Design review of an antibody Fv against the potassium binding protein Kbp

Target sequence: MGLFDFVKDAGEKILDAFAGNAHAQGTAIEDSLKKQGIPGADKVKVEVNGDKAVVTGEGLTQEEKEKILVAAGNIKGISSVDDKVVTDAPAANESDYYTVKSGDTLSAISKSVYGDANQYNKIFEANKPMLSHPDKIYPGQKLRIPQ

Starting Fv sequence: VH: EVQLVESGGGLIQPGGSLRLSCVVSGFTISNYAMSWIRQAPGKGLEWVSVISVSGSTDYADSVKGRFTISRDSSQNTLYLQMNSLRAEDTAVYYCARLWGSKGAWGQGTLVTVSS VL: DIQMTQSPSPLSASVGDRVTITCQASQDILGFLNWYQQKPGKAPKLLIHDADVLQAGVPSRFSGSGSGTDFTFTISSLQPEDIATYYCQQRYDYPFTFGGGTKVEIK

Backbone model:
């Protein structure tokens, strides 16, 4: 729970078409989450206030919440996400997070966190379906790093 | 609360052996790469060894063949077996998780190798 | 092995000064670099991870920057409690080597 920071100029360009319309921008993020197939996307509402996304919802697992918050924050134009999502159980097994830098691969990140580059699929699965492929990460993208 | 507590240090003659232990609470050590780092008196920090999540290990050249890192997941404890000890192995030994925002160190245990 | 060259080796400054410490890697380490503060008799304390990310609870006067081979650690306004030795460490490839350290003293 709390405020998550994101790189504003990185990510999918869906908000530009709705510049000046906070409600439409919130709806665009919601629609993007559903189109990506993010689990629990139908249980959340997103409100955009400037470059901040406020995410509310209930009846989600911790993993569903984390995937939603990360996917919403990785939308271009969002610099922070305010987590107002209520989960069914107390927060347990919370992920760490990592912001991709130029030249990174999931294998390099895996080596850094787990000591083994071959554990990259663990990171991929923690960020699926936002990530469609292990090689499709970009500078400024925030990723979940699971235990 | 994350806590790492090293023990097993002491005074030993050159050629001797010691086994260091690091008891961890607040996280499961098998979920992270875990390292030993040492610091000789008045000197800088030197990375010694790692055990990965998969259990593979690596060592600094200065200790290869003499030191063995291991862990016991049921006791959440990291070990460093130190054999054929030399004067230059004299240091405070720290166990650590070196991953990003989750970085955490113990308070260290002193190993003195002296005649 | 990746060598980490840290400078200056000792550093004296006055309270309120801007302090800059640099760390240079012998090869590209991307952004996998940590900065630590160590006071005498204590374990190192992580201040900055991944080159520029401040640990929770660390005062905002501390900052880091850089990528690739050249990294900078800055204390914007030195305080008396910042007397310590500071280390960089690369986390790109094993062994995860450290810089030689910079002892910061108050004039």
């Amino acid at each position: 729970m709390g405020l998550f920071d994101f790189v504003k100029d990185a990510g999918e360009k869906i908000l530009d078409a709705f510049a000046g319309n906070a409600h439409a921008q919130g709806t665009a993020i919601e629609d993007s989450l559903k189109k990506q197939g993010i689990p629990g996307a139908d249980k959340v509402k997103v409100e955009v206030n400037g470059d901040k996304a406020v995410v509310t919802g209930e009846g989600l697992t911790q993993e569903e919440k984390e995937k939603i918050l990360v996917a919403a924050g990785n939308i271009k134009g969002i610099s922070s996400v305010d987590d107002k999502v209520v989960t069914d159980a107390p927060a347990a097994n919370e992920s760490d997070y990592y912001t991709v830098k130029s030249g990174d691969t999931l294998s390099a990140i895996s080596k850094s966190v787990y000591g083994d580059a071959n554990q990259y699929n663990k990171i991929f699965e923690a960020n699926k379906p936002m990530l469609s492929h292990p090689d499709k990460i970009y500078p400024g993208q925030k990723l979940r790093i699971p235990q | 609360e994350v806590q790492l507590v090293e023990s097993g240090g002491g005074l030993i003659q050159p050629g001797g052996s010691l086994r260091l232990s690091c008891v961890v609470s607040g996280f499961t050590i098998s979920n992270y790469a875990m390292s030993w780092i040492r610091q000789a008196p008045g000197k800088g920090l030197e990375w010694v060894s790692v055990i990965s999540v998969s259990g593979s290990t690596d060592y600094a050249d200065s200790v290869k063949g003499r030191f063995t890192i291991s862990r016991d997941s049921s006791q959440n404890t990291l070990y460093l077996q130190m054999n054929s000890l030399r004067a230059e192995d004299t240091a405070v030994y720290y166990c650590a998780r070196l991953w990003g925002s989750k970085g955490a160190w113990g308070q260290g245990t002193l190993v003195t190798v002296s005649s | 092995d990746i060598q980490m060259t840290q400078s200056p080796s000792p550093l004296s400054a006055s309270v309120g000064d801007r302090v800059t410490i640099t760390c240079q890697a012998s090869q590209d380490i991307l952004g996998f670099l940590n900065w630590y503060q160590q006071k005498p008799g204590k374990a190192p304390k992580l201040l900055i991870h991944d080159a520029d990310v401040l640990q929770a609870g660390v005062p905002s006067r501390f900052s880091g920057s850089g990528s690739g081979t050249d990294f900078t650690f800055t204390i914007s306004s030195l305080q008396p409690e910042d007397i310590a030795t500071y280390y960089c460490q690369q986390r790109y490839d094993y062994p995860f080597t450290f810089g030689g350290g910079t002892k910061v003293e108050i004039k």

The site on Kbp spans the strand residues D96 to Y98 and I145, the helix from A108 to Y114, and nearby loops. The heavy chain (HC) sets W99 against D96, Y98, S112, V113 and I145, while its CDR-H2 follows Y114, G115 and D116. The light chain (LC) lays F32 over Y98, A108, I109 and S112, with salt bridges from LC D52 to K101 and LC D93 to K111.

Antibody residues are numbered sequentially along each chain and carry HC or LC, while residues without a prefix belong to Kbp. All structures and binding effects here are model predictions, and experiments might show something different. Each variant is compared with the parent sequence, the best design up to that point.

HC V53P is predicted to be strongly deleterious. In the parent sequence, this CDR-H2 valine rests against Y114 and shares a backbone-to-backbone hydrogen bond with it. With proline, no reliable binding arrangement emerges. Proline lacks an amide hydrogen and restricts the backbone, so it may disturb the loop shape that this close fit needs.

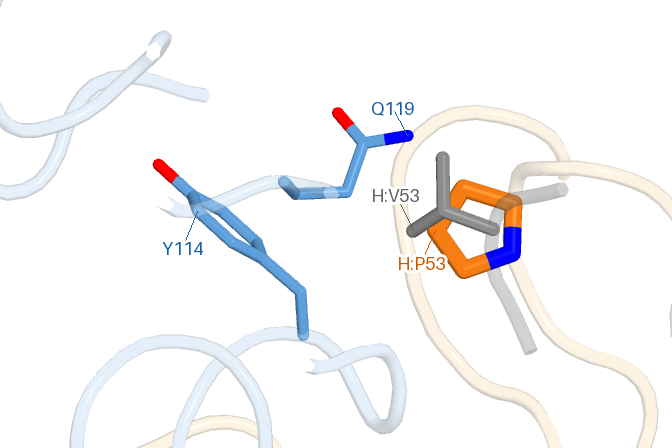
HC V53P near Y114 and Q119, with the old side chain in gray, the new one in orange and target residues in blue. Here and below, any dashes link polar atoms that lie close in one sampled model; the text counts only contacts that most of the models share.

HC D58Y is computed to be strongly favorable. The CDR-H2 aspartate has no lasting contact with Kbp, whereas tyrosine reaches D116 and hydrogen bonds to it. Trading a negative charge near an acidic residue for a long, neutral donor plausibly explains the gain. Hydrogen bonds also appear from HC S52 to D116, HC N31 to Q147 and LC R91 to the S112 backbone, though HC W99 loses its bond to D96. This variant becomes the parent sequence.

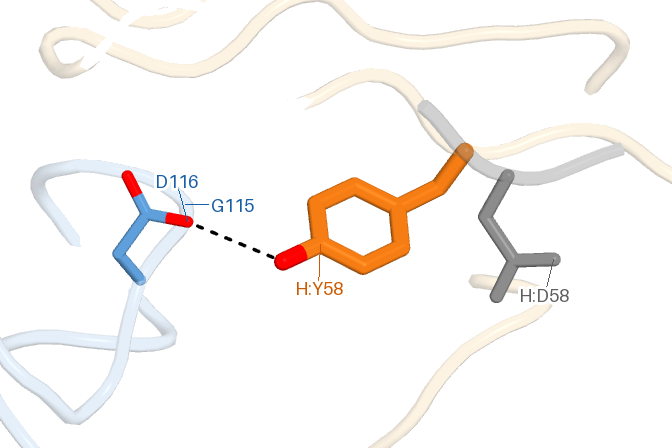
HC D58Y beside G115 and D116.

The prediction for HC V53F is strongly deleterious. As with proline, the model cannot settle on a bound pose to replace the one in which valine meets Y114. The ring may simply be too large. Together, the two substitutions suggest that this position needs both a compact side chain and an undisturbed backbone.

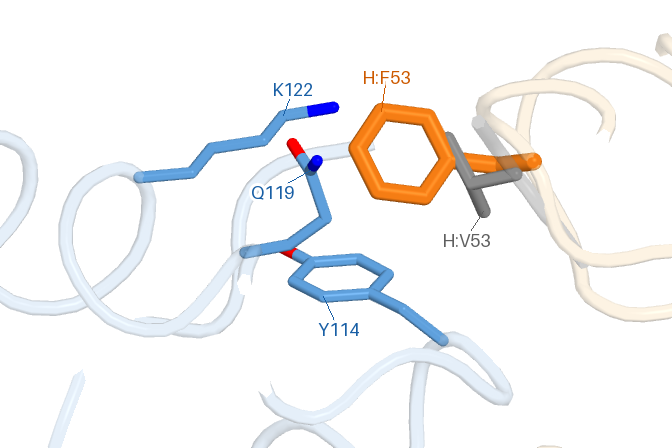
HC V53F with Y114, Q119 and K122.

HC G100L, in CDR-H3, is predicted to be beneficial. Glycine only grazes D96, but leucine lies against D96, V113 and I145, probably covering nonpolar surface that was left open. Next door, HC W99 regains its hydrogen bond to D96 and adds contact with Y114, and HC Y32 takes over from HC N31 in bonding to Q147. The mutation is carried forward with HC D58Y.

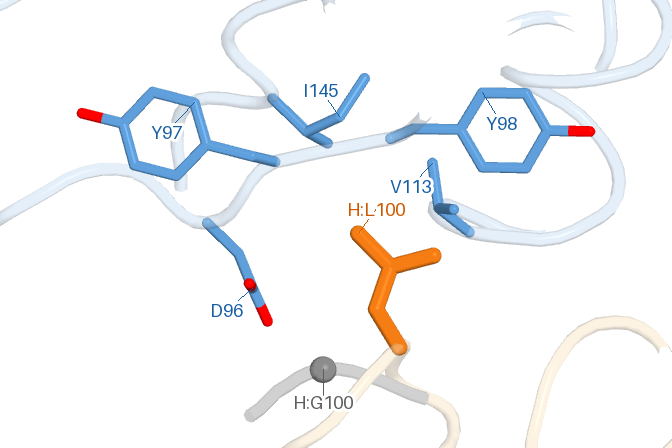
HC G100L among D96, Y97, Y98, V113 and I145.

LC D50R is computed to be unfavorable. The CDR-L2 aspartate sits against Y98. Arginine keeps that contact and adds a hydrogen bond to Y98, contact with K101 and a salt bridge to D104. However, LC F32 comes away from Y98 and LC L30 from G103. The longer side chain may be displacing its CDR-L1 neighbors at a cost that its new interactions do not repay.

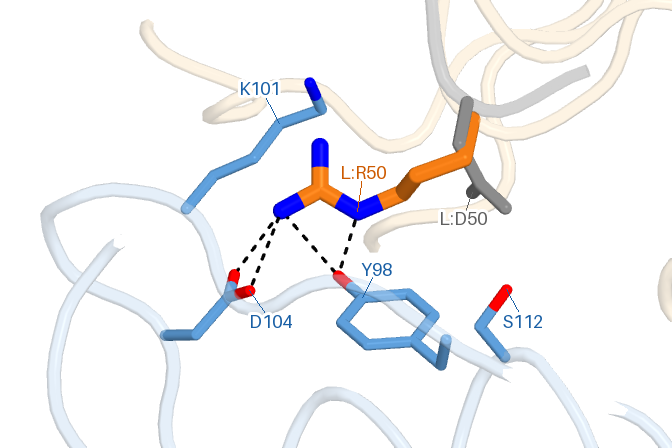
LC D50R with Y98, K101, D104 and S112.

At the same position, LC D50W is predicted to be strongly deleterious. Tryptophan covers V113 as well as Y98 and forms hydrogen bonds with K101 and S112, the former involving backbone. Yet LC F32 again loses Y98, and HC W99 loses its hydrogen bond to D96. Since both large replacements separate LC F32 from Y98, crowding is a likely shared cause.

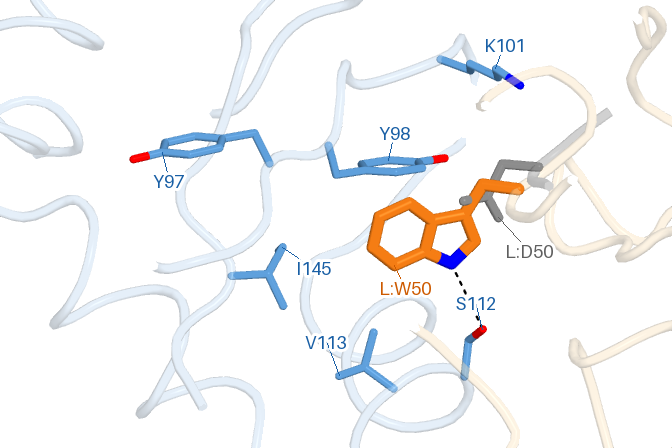
LC D50W amid Y97, Y98, K101, S112, V113 and I145.

LC F32K, in CDR-L1, is predicted to be neutral. Lysine lies along A108, I109 and S112 as phenylalanine does, but replaces the ring contact on Y98 with a hydrogen bond and adds a salt bridge to D104. Its methylene chain seems to stand in for the ring, with the polar gains perhaps offset by the cost of shedding water. The parent sequence keeps phenylalanine.

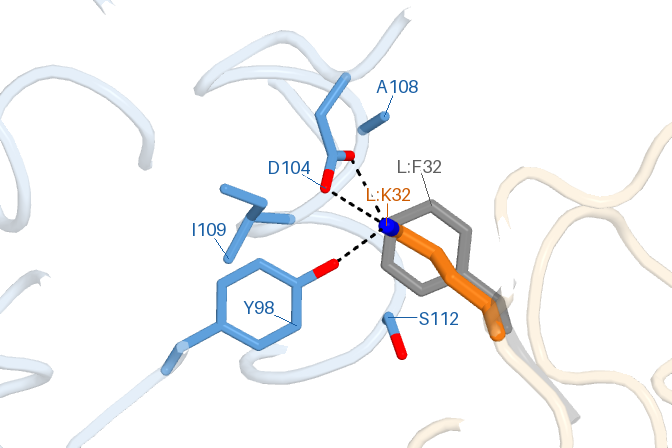
LC F32K against Y98, D104, A108, I109 and S112.

For LC D52T, the computed effect is unfavorable. The CDR-L2 aspartate forms a salt bridge with K101, which the uncharged threonine hardly reaches. A new backbone hydrogen bond between LC D50 and K101 apparently does not compensate, suggesting that the charge pair is worth keeping.

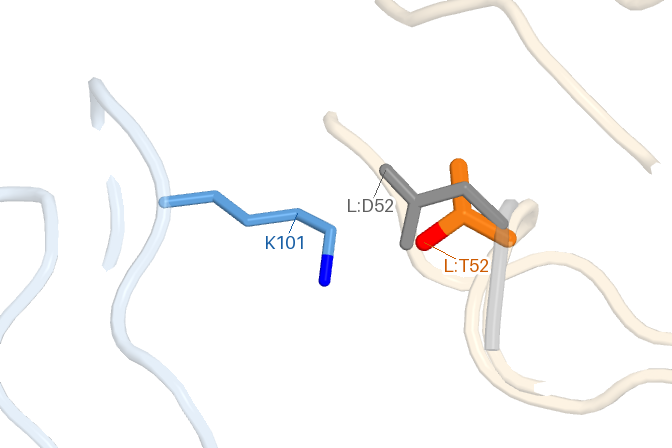
LC D52T next to K101.

HC S52R is predicted to be strongly deleterious. The CDR-H2 serine tucks against G115 and hydrogen bonds to D116. Arginine instead finds a salt bridge with E94 and a hydrogen bond to the S95 backbone in a shifted pose, where HC V53 loses its hold on Y114 and HC S54 its bond to D116. There is probably too little room over G115 for so long a side chain.

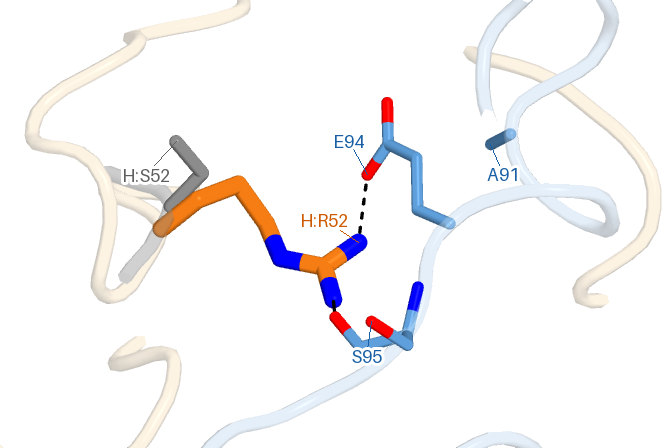
HC S52R with A91, E94 and S95, showing the old binder laid onto the new pose.

HC S54R is computed to be neutral. The serine's hydrogen bonds to D116 give way to arginine contact with Q119, while HC A33 picks up Y114 and HC W99 picks up P146. No salt bridge to D116 forms. This part of CDR-H2 appears more forgiving than HC S52, perhaps because HC S52 and HC Y58 still engage D116. The mutation is not retained.

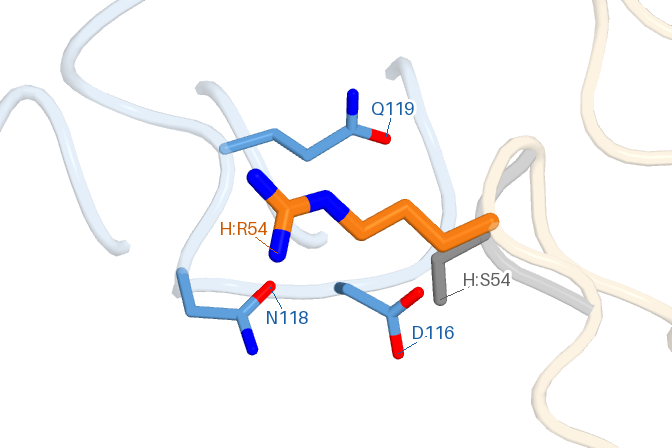
HC S54R near D116, N118 and Q119.

LC L30V is also predicted to be neutral. Leucine in CDR-L1 touches G103, and valine touches both G103 and D104. This polar loop offers little hydrophobic surface, which may be why the two aliphatic side chains serve about equally. Leucine stays.

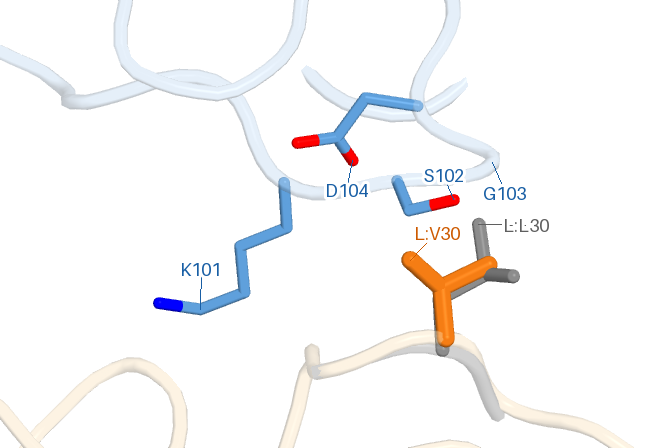
LC L30V alongside the loop from K101 to D104.

The model predicts HC S56Y to be deleterious. Serine at this CDR-H2 position has only glancing contact with D116, while tyrosine lies against it without a hydrogen bond. HC S54 gains a bond to Q119, and HC W99 gains contact with P146. These additions do not explain the decline, though covering a carboxylate without bonding to it could be costly.

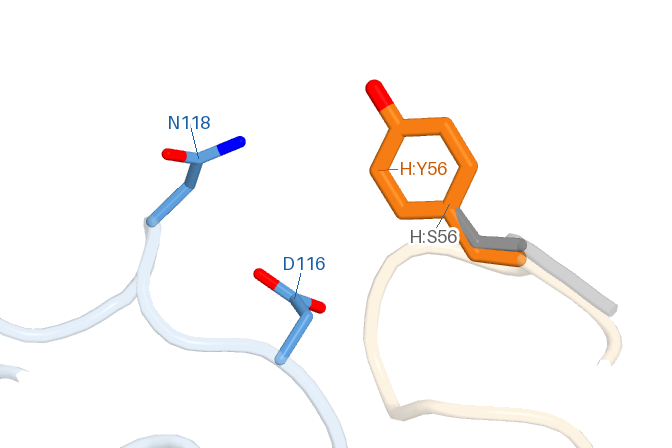
HC S56Y beside D116 and N118.

LC F32S is computed to be strongly unfavorable. Phenylalanine spans Y98, A108, I109 and S112, and serine maintains none of these contacts. Set beside the neutral lysine variant, this suggests that the position needs enough length and nonpolar surface to cover the helix, though not necessarily an aromatic ring.

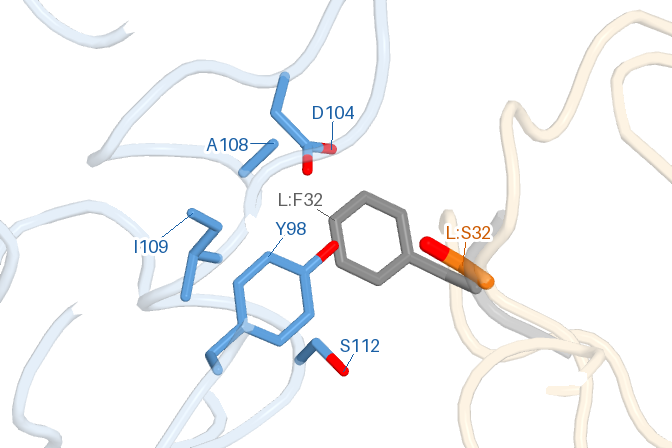
LC F32S with Y98, D104, A108, I109 and S112.

HC L98Y, in CDR-H3, has a neutral predicted effect. Both leucine and tyrosine only brush V113, and the contact gained elsewhere, HC W99 with P146, brings no evident benefit. The position seems to contribute little directly, and the parent sequence is unchanged.

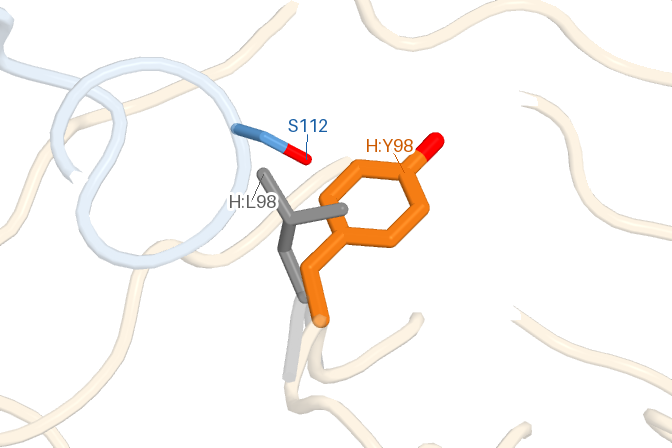
HC L98Y in the vicinity of S112.

HC W99F is predicted to be beneficial. Phenylalanine keeps the CDR-H3 tryptophan's contacts with D96, V113, Y114 and I145, giving up the hydrogen bond to D96 and contact with Q147. LC R91 gains a further hydrogen bond with S112. The contacts alone do not account for the improvement, but the smaller ring may fit more easily beside HC L100. This variant becomes the parent sequence.

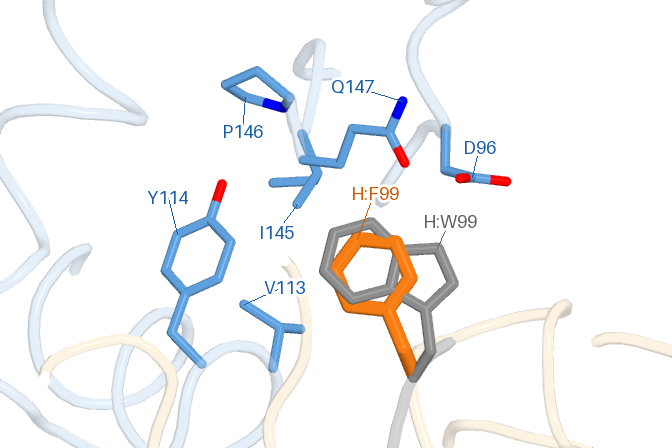
HC W99F surrounded by D96, V113, Y114, I145, P146 and Q147.

The best design overall is HC D58Y/W99F/G100L. It is computed to be far more favorable than the starting Fv, and its interface is modelled with confidence.

Final Fv sequence: VH: EVQLVESGGGLIQPGGSLRLSCVVSGFTISNYAMSWIRQAPGKGLEWVSVISVSGSTYYADSVKGRFTISRDSSQNTLYLQMNSLRAEDTAVYYCARLFLSKGAWGQGTLVTVSS VL: DIQMTQSPSPLSASVGDRVTITCQASQDILGFLNWYQQKPGKAPKLLIHDADVLQAGVPSRFSGSGSGTDFTFTISSLQPEDIATYYCQQRYDYPFTFGGGTKVEIK

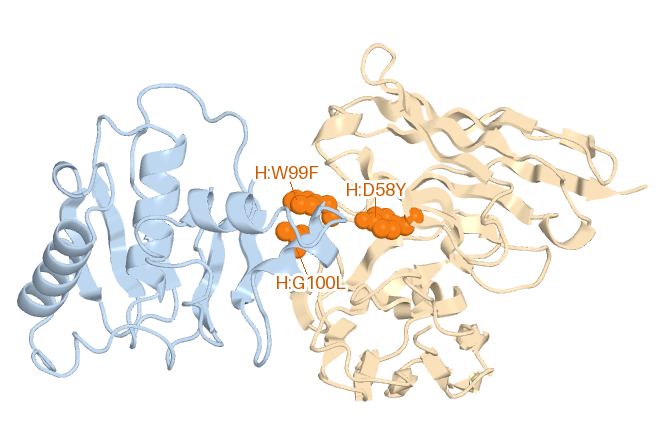
The final complex, with Kbp in pale blue, the Fv in pale orange and the side chains that differ from the start as orange spheres.

Against this site, the predictions favor hydrophobic CDR-H3 side chains over V113, Y114 and I145, with leucine at HC 100 and, in that background, phenylalanine at HC 99. Along Y114 to D116, they favor a small serine at HC 52, a compact valine at HC 53 and a tyrosine at HC 58 that can hydrogen bond to D116. On the light chain, they favor a side chain long enough to cover A108, I109 and S112 at LC 32, either phenylalanine or lysine, and an aspartate at LC 52 to pair with K101. The contacts of LC R91 with S112 and LC D93 with K111 persist, but their value is untested.

HC 54, HC 98 and LC 30 each tolerate the one substitution tried, without predicted gain. The predictions argue against proline at HC 53, bulky residues at HC 52, HC 53, HC 56 and LC 50, a short side chain at LC 32, and loss of the charge at LC 52. A new salt bridge or hydrogen bond is not favored when it comes at the expense of the existing fit around Y98 or Y114.